# Nanobody mutations against a DnaA helix-turn-helix

The target is the DnaA protein helix-turn-helix from Pedobacter.

Target sequence: MKNIKEYKSIKTYTADLQLSRLELITDFVVYEYKIDRAELFSRTRKRVISEARRKIAFLGRMFYNISGDIIAKYLHVNNEWICQLIYTAWDYVSVDKEYYEEIQKLMVKLQMYHNVTLKPLI

Starting nanobody, numbered sequentially along the chain: EVQLVESGGGLVQAGGSLRLSCAASGFTLSIAATYWYRQAPGKEREWVAAISRGGRLGYADSVKGRFTISRDNSKNTVYLQMNSLKPEDTAVYYCNVIELDSDFRPTDYWGQGTQVTVSS

Predicted structure:
């Protein structure tokens, strides 16, 4: 049975690693789409920024199993909106070949960097 | 237990129509993405059509304008209406469902397939 100290230590480590993964995903999305990083955390509704937030949330949740709460705090949005972003991206990936290919390209780049720079979340 | 049962296959003459059904039990199709795949003898399984969780539709180029995918939530069933059938549409057609669990992990399920044969 886990003691309280061990549980707290595991939780803290997981959250820090999750934020590190979010920063990595953000770096790739900012580079790939040539966007201003600061706008991701603003209230802007520009389409290119909204699409970037959606990709960051989707990749973080689906590929790195990052919690919705952490993604919401990171992007300065509420949890309900994060769920909507993830489901919207899932809809696109499910039926849109170009969107699927874009996500696959980002996943390949992230996996390459992950294998060289960062260790698995487990 | 999740089960997918395809039906509606059979023998039809070129130019004819068939409607395939994929009936699901053990989960709700309206919260999952559903796909039709087909596999002809000696070929790899290929994607045909999809309906997303949110109801967006997608089709392979080879079937656009001839096939229509739809979902009936009251019957927990997804359909593939196949019109203007050609001999090259001959294949086993498979229903594939992908659902996300509460942690957004995808799990896929496959039916056993239904044979469609189009004669000239």
């Amino acid at each position: 049975m886990k003691n309280i100290k061990e549980y707290k230590s595991i939780k803290t480590y997981t959250a820090d690693l999750q934020l590190s993964r979010l920063e990595l995903i953000t770096d790739f999305v900012v580079y790939e789409y040539k966007i201003d990083r600061a706008e991701l955390f603003s209230r802007t509704r520009k389409r290119v920024i909204s699409e970037a937030r959606r990709k960051i949330a989707f990749l973080g949740r689906m590929f790195y199993n990052i919690s919705g709460d952490i993604i919401a705090k990171y992007l300065h949005v509420n949890n309900e909106w994060i769920c909507q972003l993830i489901y919207t991206a899932w809809d696109y990936v499910s039926v849109d070949k170009e969107y699927y290919e874009e996500i696959q390209k980002l996943m390949v780049k992230l996996q390459m960097y992950h294998n060289v720079t960062l260790k698995p979340l487990i | 237990e999740v089960q997918l049962v395809e039906s509606g296959g059979g023998l039809v003459q070129a130019g004819g129509s068939l409607r395939l059904s994929c009936a699901a039990s053990g989960f709700t199709l309206s919260i999952a993405a559903t796909y039709w795949y087909r596999q002809a003898p000696g070929k790899e399984r290929e994607w045909v059509a999809a309906i997303s969780r949110g109801g967006r539709l997608g089709y392979a180029d080879s079937v656009k304008g001839r096939f229509t995918i739809s979902r009936d939530n009251s019957k927990n069933t997804v359909y593939l209406q196949m019109n203007s059938l050609k001999p090259e549409d001959t294949a086993v057609y498979y229903c594939n469902v992908i659902e996300l669990d509460s942690d957004f992990r995808p799990t896929d399920y496959w039916g056993q397939g239904t044979q469609v044969t189009v004669s000239s």

Every structure here is predicted, and every verdict on binding is computed from those structures rather than measured.

## 1. Ser52His

Problem: What does Ser52His, in the binder's CDR2, do to the starting design?

Solution: The modelled interface deteriorates sharply. Ser52 lies against target Asp91, but with histidine the model cannot place the binder reliably. The ring is probably too large for the space. The starting design remains the running best.

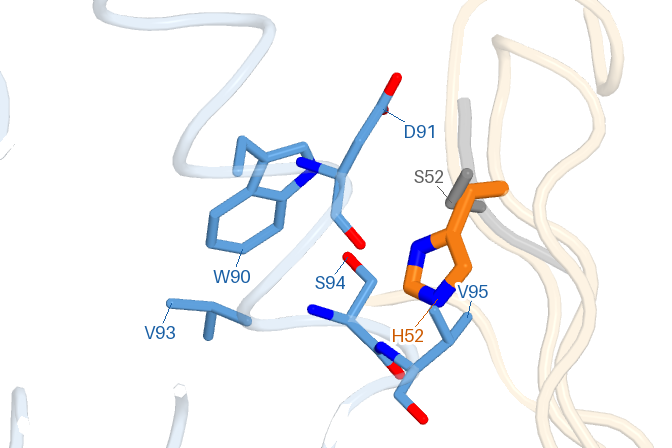
Ser52His overlaid on the earlier pose near target Trp90, Asp91 and Ser94, with the old side chain gray, the new one orange and the target blue. Throughout, dashed lines are the polar contacts of just the one model drawn; some don't hold up in repeat predictions, and the text doesn't count them.

## 2. Ala50Ser/Asn96Leu

Problem: How does the binder fare with Ala50Ser in CDR2 and Asn96Leu in CDR3?

Solution: Predicted binding is stronger, and this mutant becomes the running best. Ala50 only grazes target Ser94 and Val95, whereas serine's hydroxyl hydrogen-bonds to the Ser94 backbone. Binder Tyr35 loses its own bond to that backbone, and binder Arg56 shifts its packing from target Asp91 to Val95. Binder Trp47 and Asp108 gain contacts with target Met1 and Lys5, respectively.

Neither residue at binder position 96 touches the target steadily. The new hydrogen bond is a plausible explanation, but the two mutations cannot be credited separately.

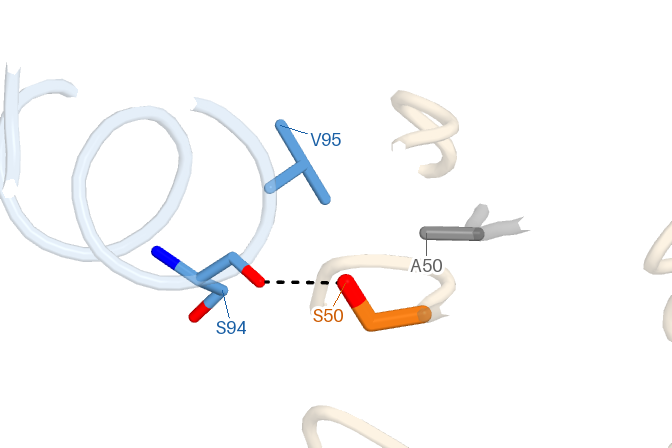
Ala50Ser beside target Ser94 and Val95.

## 3. Arg56Gly

Problem: What follows from Arg56Gly, which removes a CDR2 side chain?

Solution: The mutation is expected to hurt and is dropped. Arginine packs against target Tyr92 and Val95, while glycine merely brushes Val95. Binder Arg53 gains a salt bridge to target Asp91, apparently too little compensation.

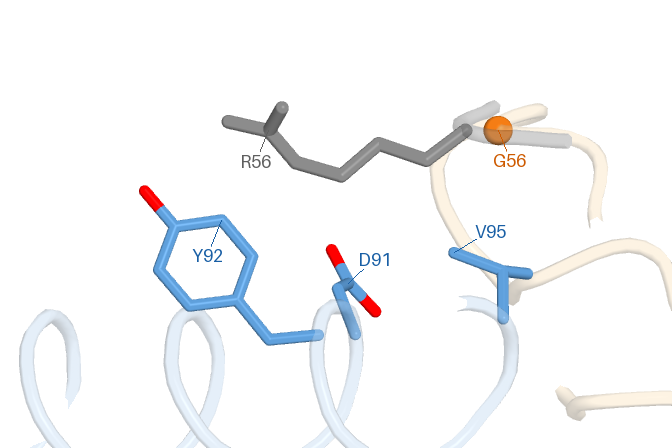
Arg56Gly with target Asp91, Tyr92 and Val95.

## 4. Thr28Ser

Problem: Does Thr28Ser, in CDR1, make a difference?

Solution: Predicted binding is about the same, so the running best stands. Neither side chain makes a lasting target contact. Elsewhere, binder Tyr35 gains target Ile122, while contacts with target Met1 and Lys5 disappear without evident net cost.

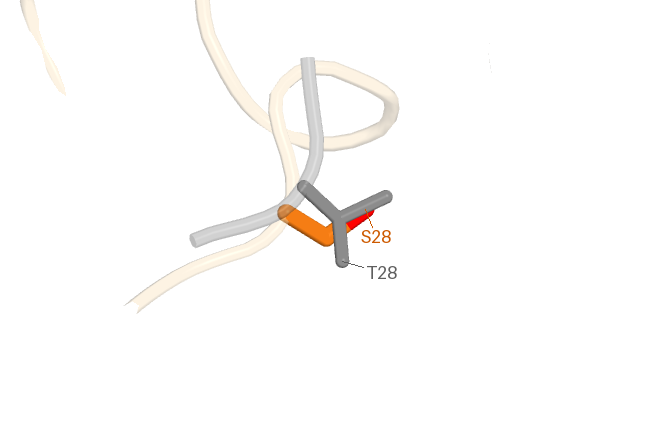
Thr28Ser, with no target residue near enough to draw.

## 5. Gly58Leu

Problem: What happens when Gly58Leu adds a side chain to CDR2?

Solution: The mutant is far less likely to bind, by the model, and is discarded. Gly58 just reaches target Val95, and with leucine no dependable pose emerges. There may be no room for a branched side chain, or the backbone may need glycine's flexibility.

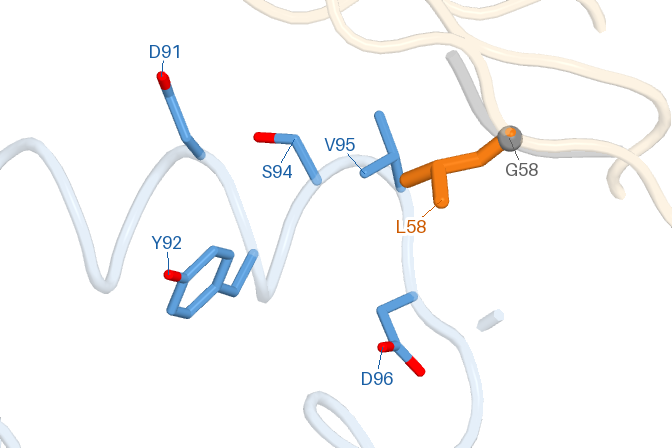
Gly58Leu overlaid on the earlier pose near target Ser94, Val95 and Asp96.

## 6. Arg56Ser

Problem: How does Arg56Ser, in CDR2, compare with the running best?

Solution: The modelled interface deteriorates, and arginine stays. Serine packs against target Val95 but misses Tyr92, and the salt bridge from binder Arg53 to target Asp91 appears again. Both short replacements lose Tyr92, suggesting that arginine's reach matters.

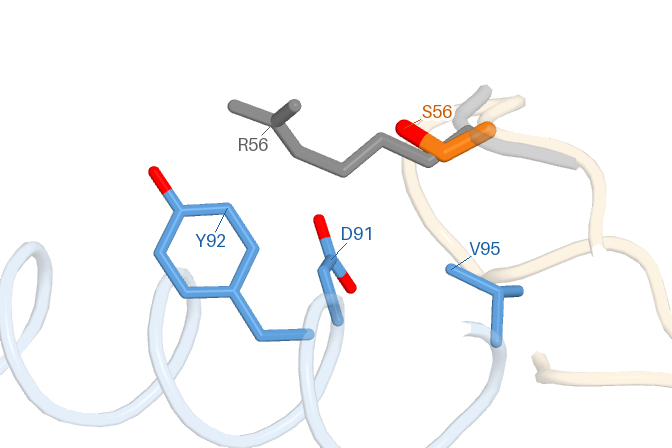
Arg56Ser with target Asp91, Tyr92 and Val95.

## 7. Asp108Glu

Problem: What comes of lengthening a CDR3 side chain with Asp108Glu?

Solution: The mutation is predicted to be roughly neutral and is not kept. Aspartate packs against target Lys5 and forms a salt bridge with it, whereas glutamate only skims target Ile122. Binder Ile98 gains Ile122, and binder Trp47 loses target Met1. The salt bridge seems dispensable.

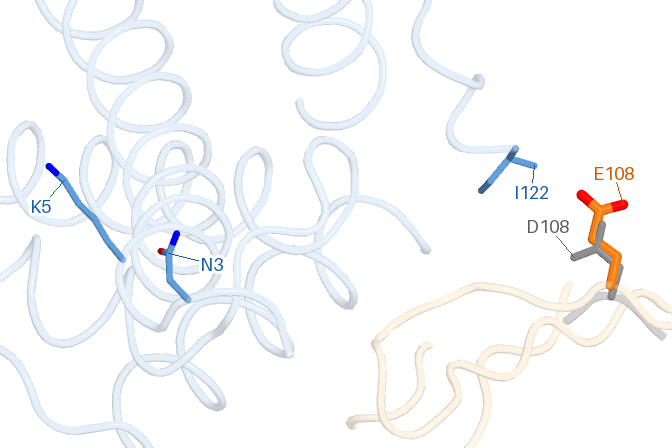
Asp108Glu near target Asn3, Lys5 and Ile122.

## 8. Ile98Leu

Problem: How does the isomer swap Ile98Leu, in CDR3, turn out?

Solution: Predicted binding is weaker, so isoleucine stays. Both residues pack against target Trp90, and leucine also reaches Ile4. However, binder Asp103 loses a salt bridge to target Arg61. Moving the side chain's branch point may shift the loop, though the local contacts do not explain the result.

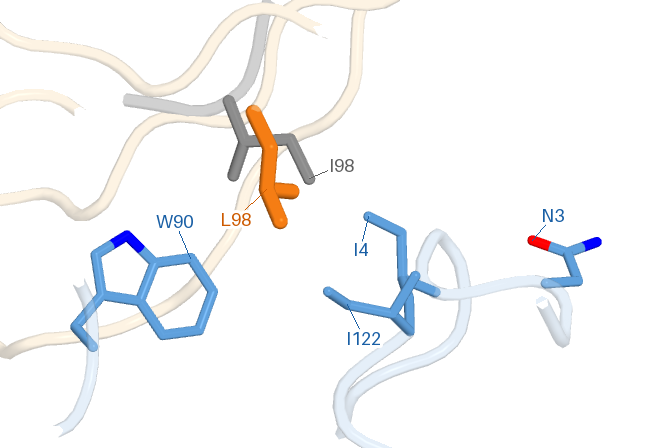
Ile98Leu with target Ile4, Trp90 and Ile122.

## 9. Phe104Tyr

Problem: What does the added hydroxyl of Phe104Tyr do in CDR3?

Solution: It is expected to hurt, and the mutant is set aside. Phenylalanine nestles among target Arg61, Met62, Cys83, Ile86 and Tyr87. Tyrosine loses Cys83, along with a hydrogen bond from its backbone to target Lys8, although binder Arg53 gains a salt bridge to target Asp91. This largely nonpolar pocket probably accommodates a hydroxyl poorly.

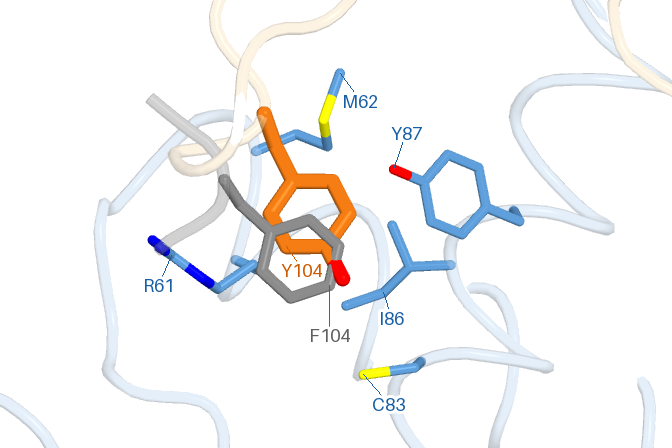
Phe104Tyr among target Arg61, Met62, Cys83, Ile86 and Tyr87.

## 10. Leu57Phe

Problem: What is the effect of an aromatic ring in CDR2, with Leu57Phe?

Solution: The modelled interface is essentially unchanged, and leucine is retained. Either residue makes only glancing contact with target Val95, so the ring seems to find nothing more to grip.

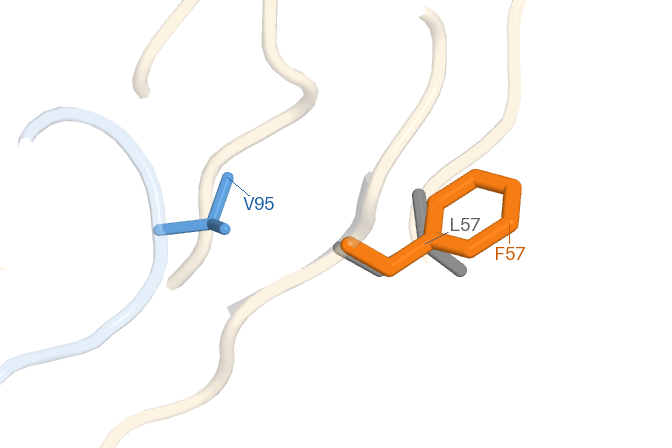
Leu57Phe beside target Val95.

## 11. Asp108Pro

Problem: How does the binder respond to Asp108Pro in CDR3?

Solution: The mutant is more likely to bind, by the model, and becomes the running best. Proline gives up the salt bridge and packing with target Lys5 and has no steady contact itself, while binder Trp47 loses target Met1. Binder Ile98 gains target Ile122, and binder Leu100 gains target Tyr87.

Glutamate produced most of these shifts too, without the Tyr87 contact or a predicted benefit. Proline restricts the backbone, so it may work indirectly, holding CDR3 in a shape that packs well.

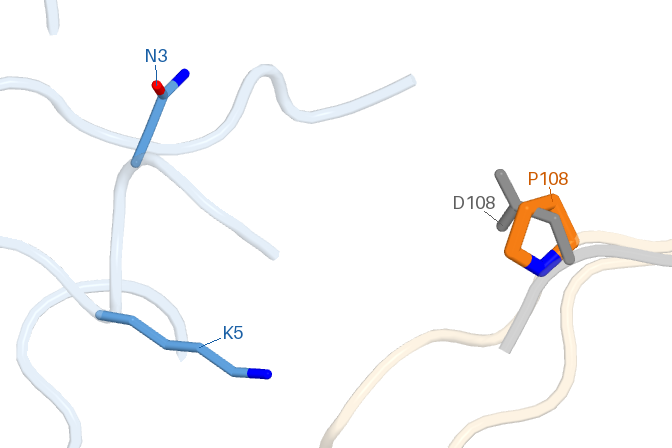
Asp108Pro near target Asn3 and Lys5.

## 12. Pro106His

Problem: What happens when Pro106His takes a proline out of CDR3?

Solution: The modelled interface improves, giving a new running best. Proline only brushes target Met1, Met62 and Trp90. Histidine packs against target Met62, Phe63, Trp90 and Lys119, and hydrogen-bonds to the backbone of Pro120 and Leu121. Its own backbone, now carrying the amide hydrogen that proline lacks, bonds to target Lys119.

A ring that both packs and hydrogen-bonds seems well suited to this junction of helix and loop, even though binder Asp103 loses its salt bridge to target Arg61.

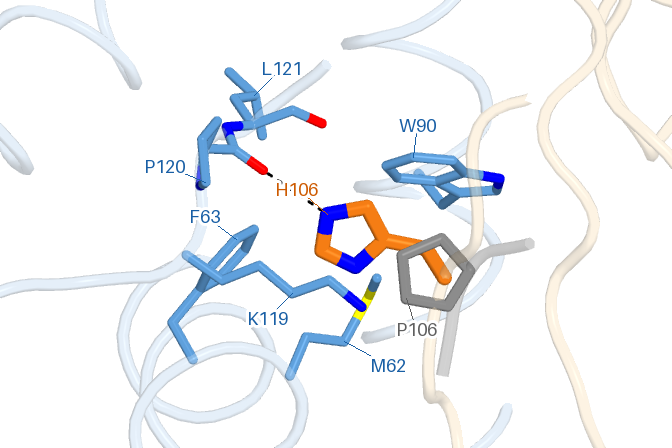
Pro106His among target Met62, Phe63, Trp90, Lys119, Pro120 and Leu121.

## 13. Ser52Gly/Arg53Lys

Problem: What results from the adjacent CDR2 mutations Ser52Gly/Arg53Lys?

Solution: Predicted binding is weaker, and neither is kept. Ser52 packs against and hydrogen-bonds to target Asp91, and Arg53 rests on target Tyr87. Both replacements make only faint contacts. Binder Gly54 also loses its backbone hydrogen bond to Asp91, and binder Arg56 its packing there. The loosened hold on Asp91 is a likely cause, but neither mutation can be blamed alone.

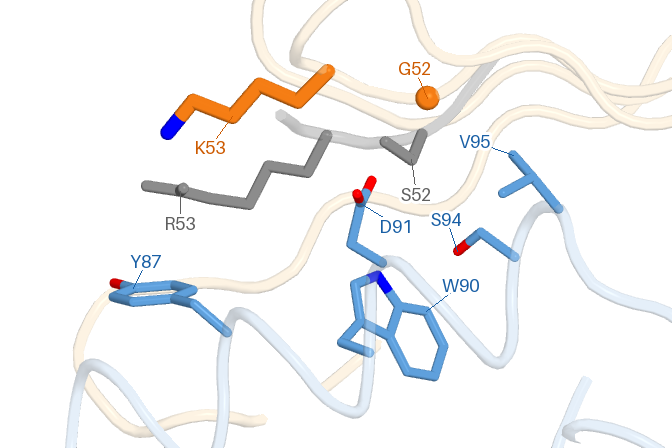
Ser52Gly/Arg53Lys near target Tyr87, Asp91 and Val95.

## 14. Leu57Gly

Problem: How does removing a CDR2 side chain with Leu57Gly play out?

Solution: By the model, this mutant is less likely to bind, and it is dropped. Glycine grazes target Val95 as leucine does, but binder Ser52, Gly54 and Arg56 all lose interactions with target Asp91, while binder Arg53 gains target Trp90. Since phenylalanine is tolerated, a substantial side chain here may steady CDR2.

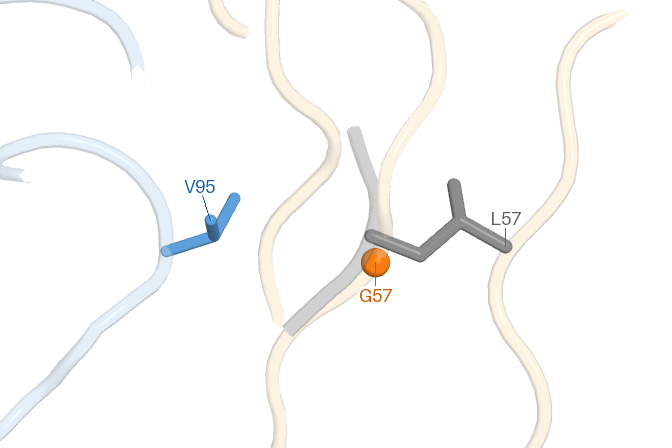
Leu57Gly beside target Val95.

## 15. Ala33Tyr

Problem: What does the larger side chain of Ala33Tyr do in CDR1?

Solution: The modelled interface deteriorates, so alanine stays. Alanine lightly touches target Trp90 and Ser94, whereas tyrosine packs against both and against Asp91, which it also hydrogen-bonds. Binder Phe104 and Pro108 gain packing too.

However, binder Tyr35 and Gly54 lose their hydrogen bonds to target Ser94 and Asp91, respectively, and binder Leu100 loses target Met62. The ring may win its contacts by displacing better ones.

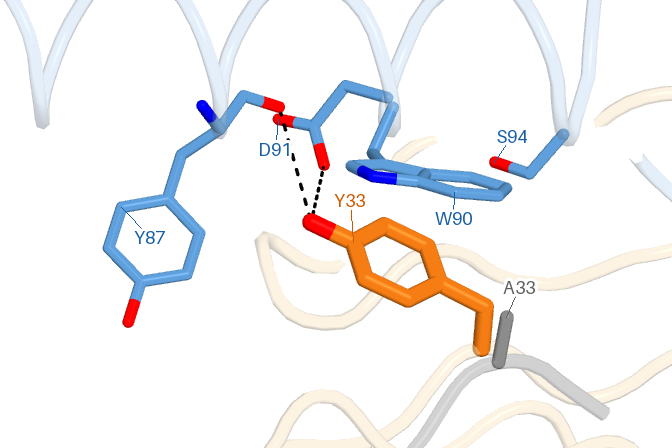
Ala33Tyr with target Tyr87, Trp90, Asp91 and Ser94.

## 16. Tyr35Thr/Arg105Ile

Problem: How does Tyr35Thr in CDR1 fare alongside Arg105Ile in CDR3?

Solution: Predicted binding holds about level, and the running best stands. Tyr35 hydrogen-bonds to target Ser94 and packs against it and Ile122, while threonine scarcely reaches Ser94. Arg105 has no stable contact, and isoleucine only skims target Lys119. Binder Ser50 gains packing against target Val95, perhaps offsetting the losses.

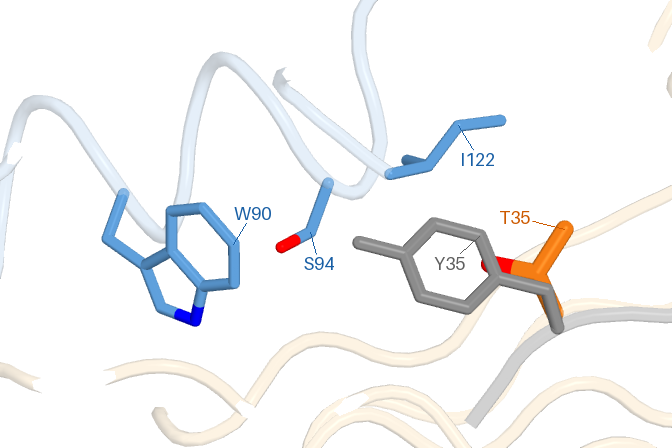
Tyr35Thr with target Trp90, Ser94 and Ile122.

## 17. Thr28Ser/Tyr35Thr

Problem: What about Thr28Ser/Tyr35Thr, both in CDR1?

Solution: The pair is expected to make little difference and is not adopted. Binder position 28 still makes no steady contact. Thr35 again gives up tyrosine's hold on target Ser94 and Ile122, while binder Ser50 gains target Val95. Two similar results suggest that Tyr35 is replaceable.

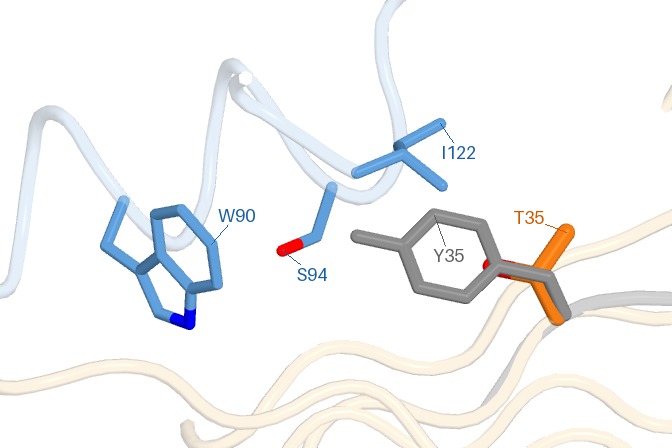
Tyr35Thr near target Trp90, Ser94 and Ile122.

## What this target wants from a binder

The best design overall is mutant 12, carrying Ala50Ser/Asn96Leu/Pro106His/Asp108Pro. Its interface is modelled with confidence, and its predicted binding is much stronger than that of the start.

Final sequence: EVQLVESGGGLVQAGGSLRLSCAASGFTLSIAATYWYRQAPGKEREWVASISRGGRLGYADSVKGRFTISRDNSKNTVYLQMNSLKPEDTAVYYCLVIELDSDFRHTPYWGQGTQVTVSS

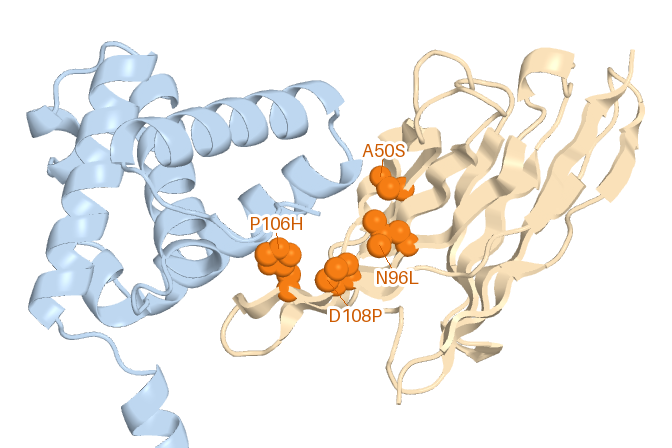
The final complex, with the target pale blue, the binder pale orange and the side chains that differ from the start as orange spheres.

In CDR3, the predictions favor closely fitted nonpolar side chains: Ile98 and Leu100 on target Trp90, and Phe104 among target Arg61, Cys83, Ile86 and Tyr87. They also favor a hydrogen-bonding ring at binder position 106, joining target Met62, Phe63 and Trp90 to the loop from Lys119 to Leu121, and a proline at binder position 108 that may brace CDR3.

In CDR2, they favor small hydrogen-bonding residues, with Ser50 at target Ser94, and Ser52 and the Gly54 backbone at target Asp91. Binder position 56 appears to need length to reach target Tyr92, and position 57 a substantial side chain. Binder positions 28, 35 and 105 tolerate the changes tried, and the salt bridge to target Lys5 looks unnecessary.

The predictions disfavor bulk at binder positions 52 and 58 most of all. They also argue against tyrosine at 33 or 104, leucine at 98, short residues at 56, glycine at 57, and changes that loosen CDR2's hold on target Asp91.